Design review of a nanobody against archaeal MoaE

The surface this nanobody covers on the archaeal molybdenum cofactor biosynthesis protein MoaE spans helices rich in charged residues, tryptophan-bearing strands and the neighboring loops. Every structure and outcome described here is computed, and none rests on a binding measurement.

Target sequence: MKVRIDSGEIDIEGMVREINNERNGAIVTFLGTVRNENNGKKVKKIVYDAYLPMAVYEMERICDEAYHKFNLIDLSVHHRIGEFFPGDYVVFIAVSSAHRDEAFQACRFIIDGIKESVPIWKKEFYEDGSEWILPP

Starting nanobody: EVQLVESGGGLVQPGGSLRLSCVGSGRLSDYNFVGWYRQAPGQEPEFLARIFKKGKTVYADSVKGRFTISRDLAKSTVYLQMDYLKPEDTAVYYCNAVLFSRPEEAWGQGTQVTVSS

Residues are numbered sequentially along each chain, without an antibody numbering scheme. Each candidate makes substitutions in the baseline, the best binder so far.

1. Arg50Ser and Val58Asn alter CDR2 of the starting design, which has no reliable pose from which to read contacts. The candidate outperforms it in silico by a wide margin and becomes the baseline. Ser50 rests against target Met54, and Asn58 against target Tyr57. Removing a long, charged arginine may let this helix approach, though either substitution could be responsible.

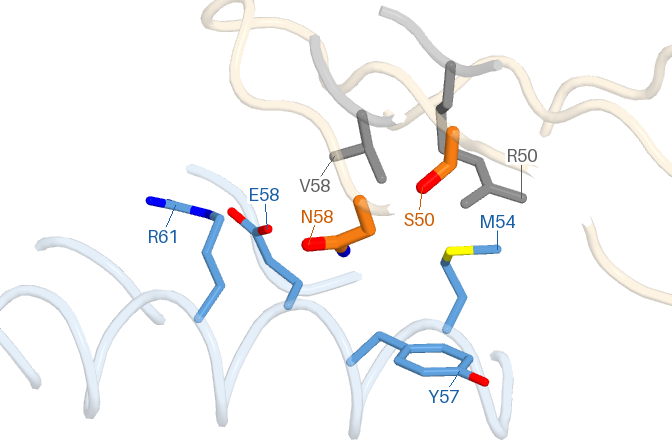
Arg50Ser and Val58Asn, with old side chains in gray, new ones in orange, and target Met54, Tyr57, Glu58 and Arg61 in blue. These views use one predicted model apiece and draw its polar contacts as dashes; the discussion ignores those that don't recur across predictions.

2. Lys53Arg and Thr57Ala replace a CDR2 lysine with no consistent target contact and a threonine that grazes target Arg61. The pair is computed to be favorable and is kept. Arg53 just reaches target Glu116, while Ala57 has no lasting partner. These contacts do not explain the gain.

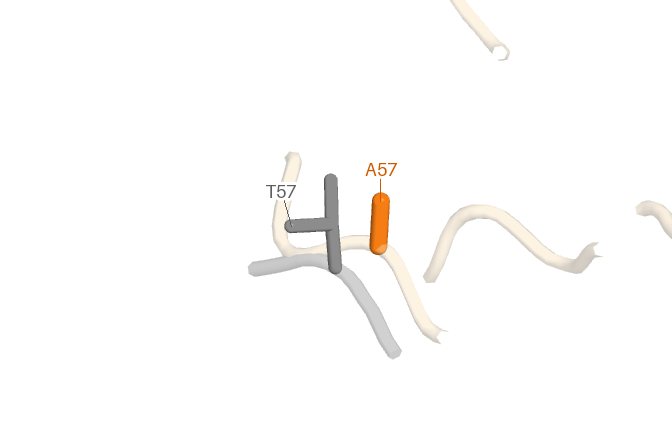
Thr57Ala, with no target residue near enough to draw.

3. Val34Thr changes a CDR1 residue without a regular target partner, and Lys54His removes a CDR2 lysine that lies against target Glu116 and forms a salt bridge with it. Together they are predicted to be helpful, and both enter the baseline. Thr34 remains out of steady contact, while His54 hydrogen-bonds to target Glu58 and Arg61. Histidine can both donate and accept hydrogen bonds, which may suit these oppositely charged neighbors, although an indirect contribution from Thr34 remains possible.

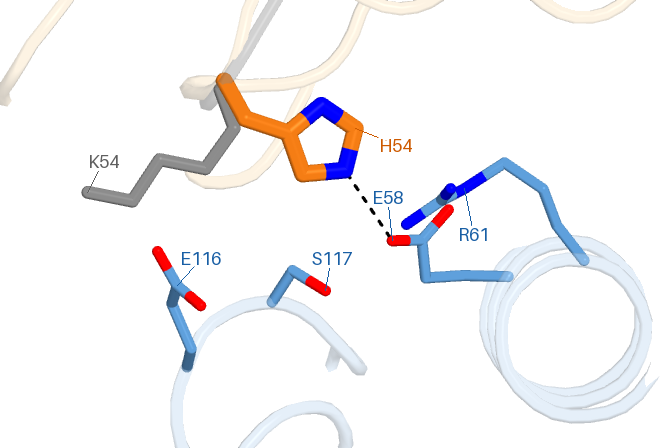
Lys54His with target Glu58, Arg61, Glu116 and Ser117.

4. His54Tyr replaces that hydrogen-bonding histidine, and Pro103Phe replaces a CDR3 proline nestled against target Trp121 and Trp132. The candidate underperforms severely in silico and is dropped. No dependable pose emerges. Either larger ring may crowd its site, and losing proline may loosen the loop.

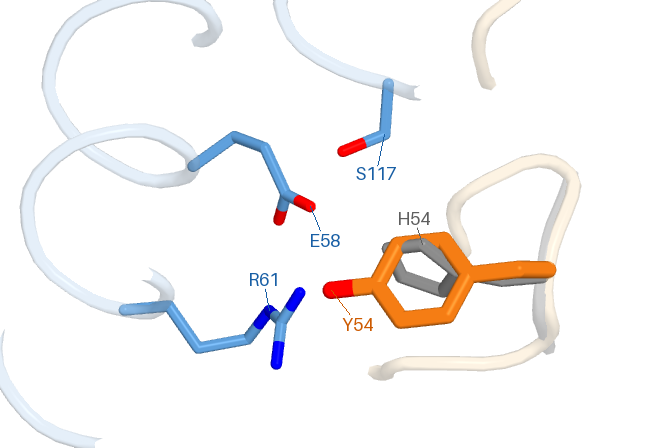
His54Tyr laid onto the baseline pose, with target Glu58, Arg61 and Ser117.

5. Phe33Trp enlarges a CDR1 ring that contacts target Tyr51, Met54 and Pro119, while Glu105His replaces a CDR3 residue that leans on Tyr51 and hydrogen-bonds to it. This combination is computed to be strongly unfavorable, so the baseline stands. Trp33 loses the Pro119 contact, His105 touches Tyr51 without bonding, and binder Asn96 also loses its hydrogen bond to Tyr51. Disrupted polar contacts around that tyrosine are a likely cost.

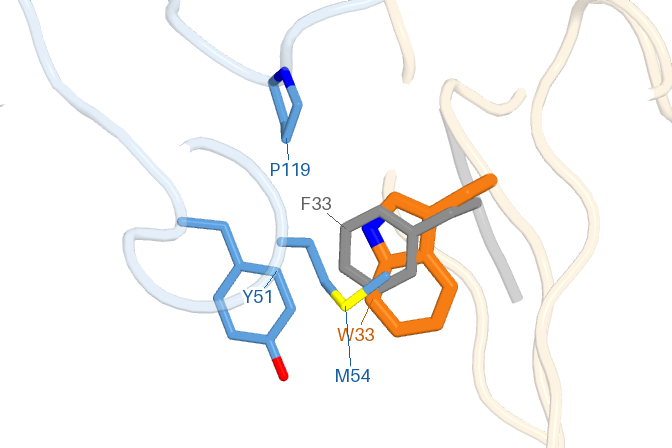
Phe33Trp with target Tyr51, Met54 and Pro119.

6. Leu99His alters a CDR3 residue with a backbone hydrogen bond to target Trp121, and Pro103Leu removes the proline against target Trp121 and Trp132. Predicted to be very harmful, the pair is discarded. The binder cannot be placed with confidence, perhaps because these side chains help shape the loop that presents the backbone.

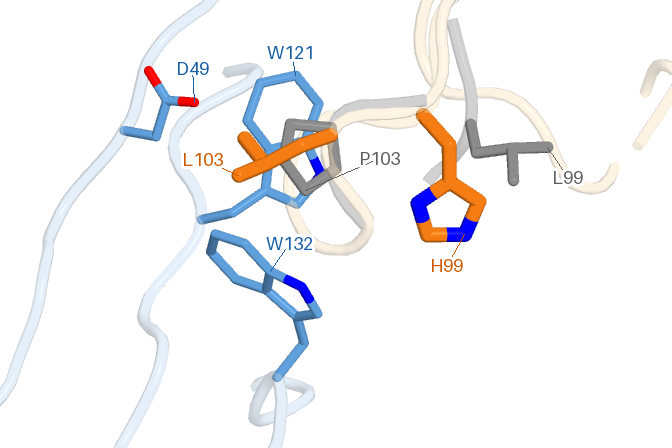
Leu99His and Pro103Leu laid onto the baseline pose, with target Asp49, Trp121 and Trp132.

7. Asn32Trp replaces a CDR1 residue that hydrogen-bonds to the backbone of target Ser117 and contacts Pro119; Asn58Tyr replaces one that now only brushes target Tyr57 and Arg61. The pair is predicted to be harmless but about level with the baseline, which stays. Trp32 spreads over target Glu116 through Pro119, Trp121 and Pro135, while Tyr58 meets target Tyr57 and hydrogen-bonds to Glu58. Binder Phe52 takes over the Pro119 contact from Phe33, and binder Arg102 gains a backbone bond to Trp121. Target Arg61 loses both its bond to binder His54 and the nearby like charge of Lys56. Gains and losses plausibly cancel.

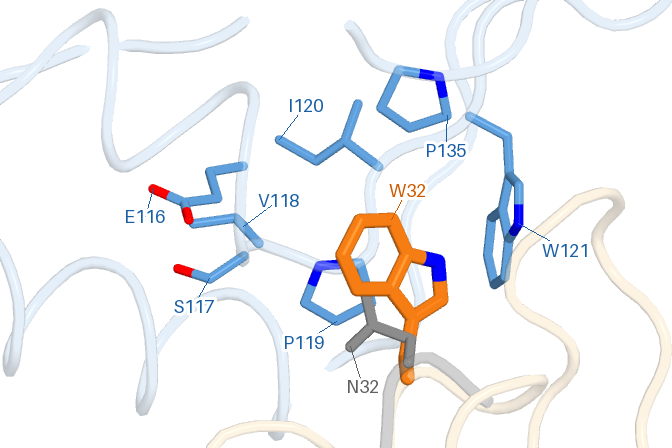
Asn32Trp with target Glu116 through Trp121 and Pro135.

8. Phe33Tyr adds a hydroxyl to the ring beside target Tyr51, Met54 and Pro119, and Arg102Gly removes a CDR3 side chain lying on target Trp132. In silico the candidate underperforms by far and is set aside. Its pose is uncertain. Burying a hydroxyl, giving up the tryptophan contact or making the loop more flexible could each contribute.

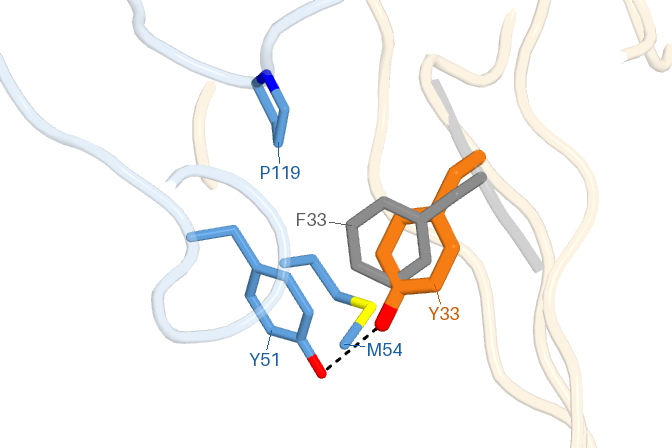
Phe33Tyr with target Tyr51, Met54 and Pro119.

9. Ser50Asp and Ser101Gly replace serines with only light contacts, the first to target Met54 and the second, in CDR3, to target Trp121, Trp132 and Leu134. The result is computed to be highly unfavorable and is not kept. Those faint contacts persist, with Gly101 also skimming target Ile133. Binder Arg102 gains a backbone bond to Trp121, but Asn96 loses its bond to target Tyr51. That loss, a charge beside methionine or a more mobile loop may account for the drop.

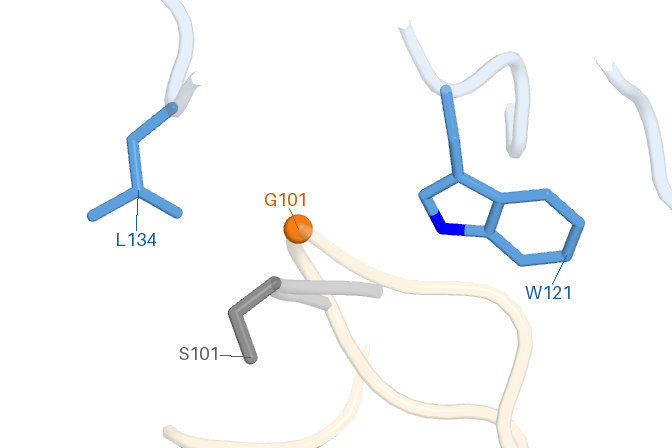
Ser101Gly with target Trp121 and Leu134.

10. Leu99Asp and Pro103Lys introduce charges where the binder makes a backbone bond to target Trp121 and sits against Trp121 and Trp132. They are predicted to be very harmful, leaving the baseline unchanged. No clear binding arrangement remains. Charged groups may be costly to bury on this aromatic patch, though uncharged replacements also fare poorly, suggesting that shape matters.

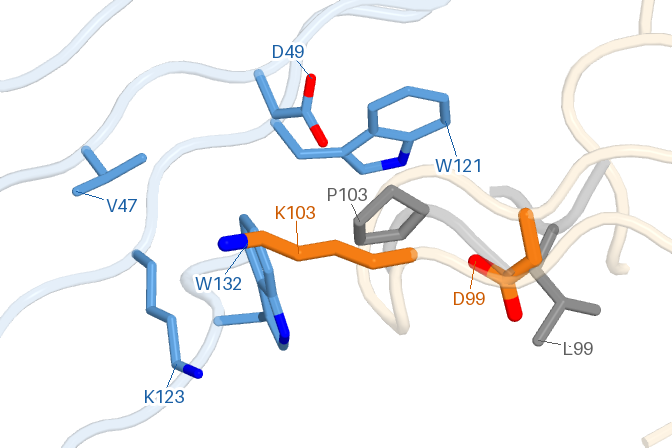
Leu99Asp and Pro103Lys laid onto the baseline pose, with target Val47, Asp49, Trp121, Lys123 and Trp132.

11. Asn32Lys changes the partner of target Ser117 and Pro119, and Ser101Arg lengthens the residue skirting target Trp121, Trp132 and Leu134. The candidate underperforms in silico and is not adopted. Lys32 bonds to the backbone of target Val118 instead of Ser117 and lies along Pro119 and Trp121. Arg101 settles on Leu134, and binder Phe52 reaches Pro119. The added packing may not repay placing positive charges near nonpolar residues.

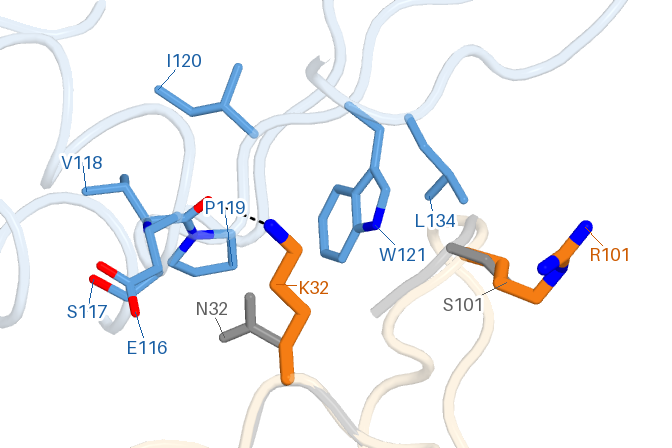
Asn32Lys and Ser101Arg with target Glu116 through Trp121 and Leu134.

12. Phe52His alters the CDR2 ring against target Met54 and Glu58, while Arg102Met changes the side chain on target Trp132. The substitutions are computed to be strongly unfavorable and are left behind. With no trustworthy pose, the cause is unclear, though a smaller, polar ring may cover the methionine poorly.

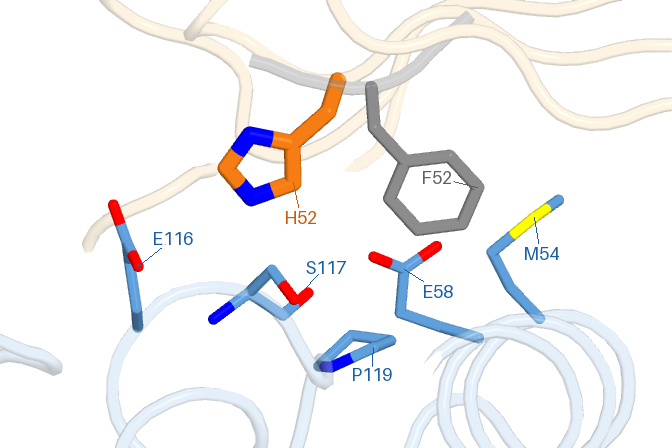
Phe52His with target Met54, Glu58, Glu116, Ser117 and Pro119.

13. Phe33Tyr, at the contact with target Tyr51, Met54 and Pro119, now accompanies Asn58Gln, at the fringe of target Tyr57 and Arg61. The baseline far outperforms this candidate in silico and is retained. Tyr33 keeps the same partners and Gln58 rests on Tyr57, so contacts offer little explanation. Both Tyr33 candidates fare badly, which casts suspicion on the hydroxyl without isolating it.

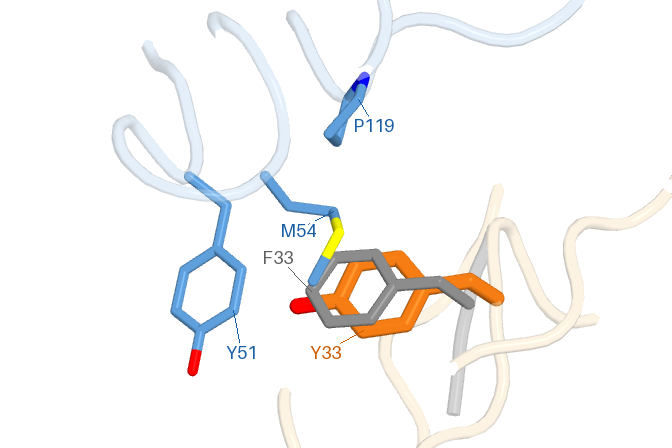
Phe33Tyr beside target Tyr51, Met54 and Pro119.

14. Phe52Leu removes the ring on target Met54 and Glu58; Phe100Leu removes a CDR3 ring on target Leu134 and Pro135. The pair is predicted to be severely harmful and is dropped. Leu52 loses Met54, and Leu100 loses Leu134 while keeping its backbone bond to target Trp121. Hydrogen bonds from binder Asn32 to target Ser117 and from binder His54 to target Arg61 also vanish. Leucine may fill these spaces too sparsely to keep neighboring contacts aligned.

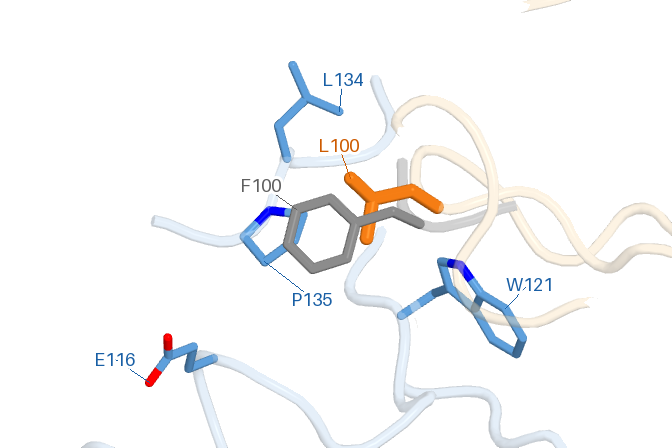
Phe100Leu with target Glu116, Trp121, Leu134 and Pro135.

15. Leu99Ser shortens the residue whose backbone bonds to target Trp121, and Pro103Val replaces the ring against target Trp121 and Trp132. Computed to be very unfavorable, they are not carried forward. The pose is again unresolved. Valine is close to proline in size, so backbone constraint may matter, although Ser99 could equally be responsible.

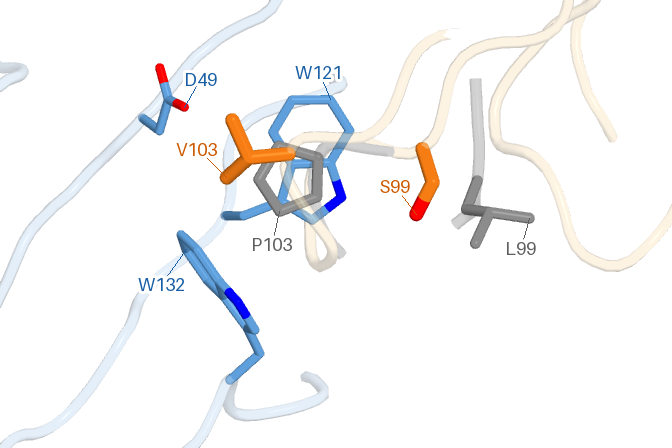
Leu99Ser and Pro103Val laid onto the baseline pose, with target Asp49, Trp121 and Trp132.

16. Lys56Tyr replaces a CDR2 lysine that forms a salt bridge with target Glu65 while lying against like-charged Arg61, and Pro103Met changes the contact with target Trp121 and Trp132. The candidate underperforms heavily in silico and is discarded. It has no convincing pose. Any relief of repulsion is probably outweighed by losing the salt bridge, the proline or both.

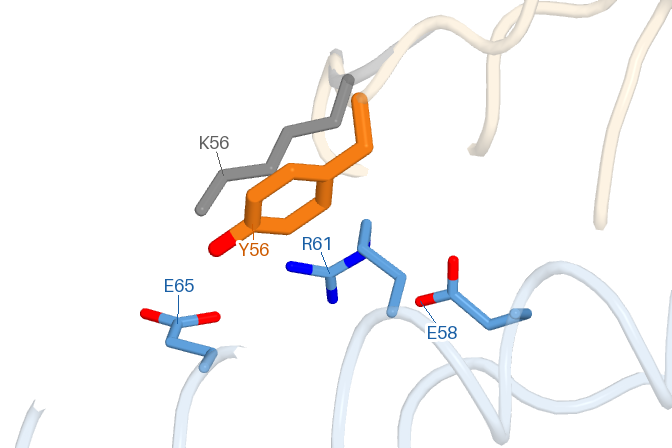
Lys56Tyr laid onto the baseline pose, with target Glu58, Arg61 and Glu65.

The best design is candidate 3, carrying Val34Thr, Arg50Ser, Lys53Arg, Lys54His, Thr57Ala and Val58Asn. It far outperforms the start in silico and has a confidently predicted interface.

Final nanobody: EVQLVESGGGLVQPGGSLRLSCVGSGRLSDYNFTGWYRQAPGQEPEFLASIFRHGKANYADSVKGRFTISRDLAKSTVYLQMDYLKPEDTAVYYCNAVLFSRPEEAWGQGTQVTVSS

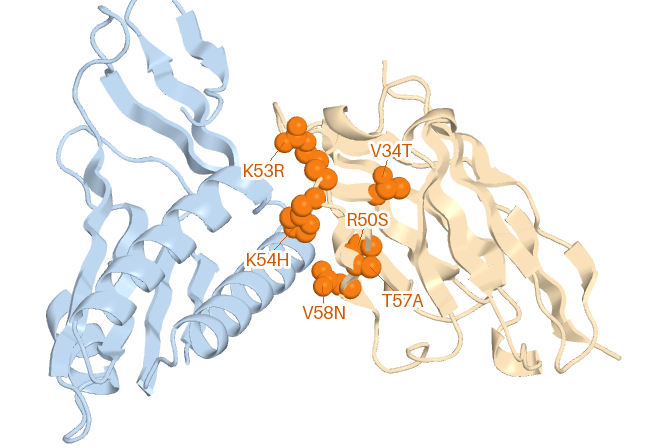
The whole final complex, with the target in pale blue, the binder in pale orange and side chains that differ from the start as orange spheres.

The predictions favor a binder with a fitted nonpolar center, although paired substitutions leave each individual role an inference. Binder Phe33, framework Phe47 and Phe52 gather around target Met54. In CDR3, Val98, Phe100, Arg102 and Pro103 cover target Tyr51, Trp121, Trp132, Leu134 and Pro135, while Leu99 and Phe100 make backbone bonds to Trp121.

Around that center, they favor matched polar groups on the binder: Asn96 and Glu105 for target Tyr51, Asn32 for the backbone of target Ser117, His54 for target Glu58 and Arg61, and Lys56 for target Glu65. A small, neutral residue appears to suit binder position 50. The predictions argue against resizing or adding polarity to the phenylalanines at 33, 52 and 100, against new charges beside nonpolar patches, and especially against replacing Pro103, since every candidate lacking it loses a reliable pose.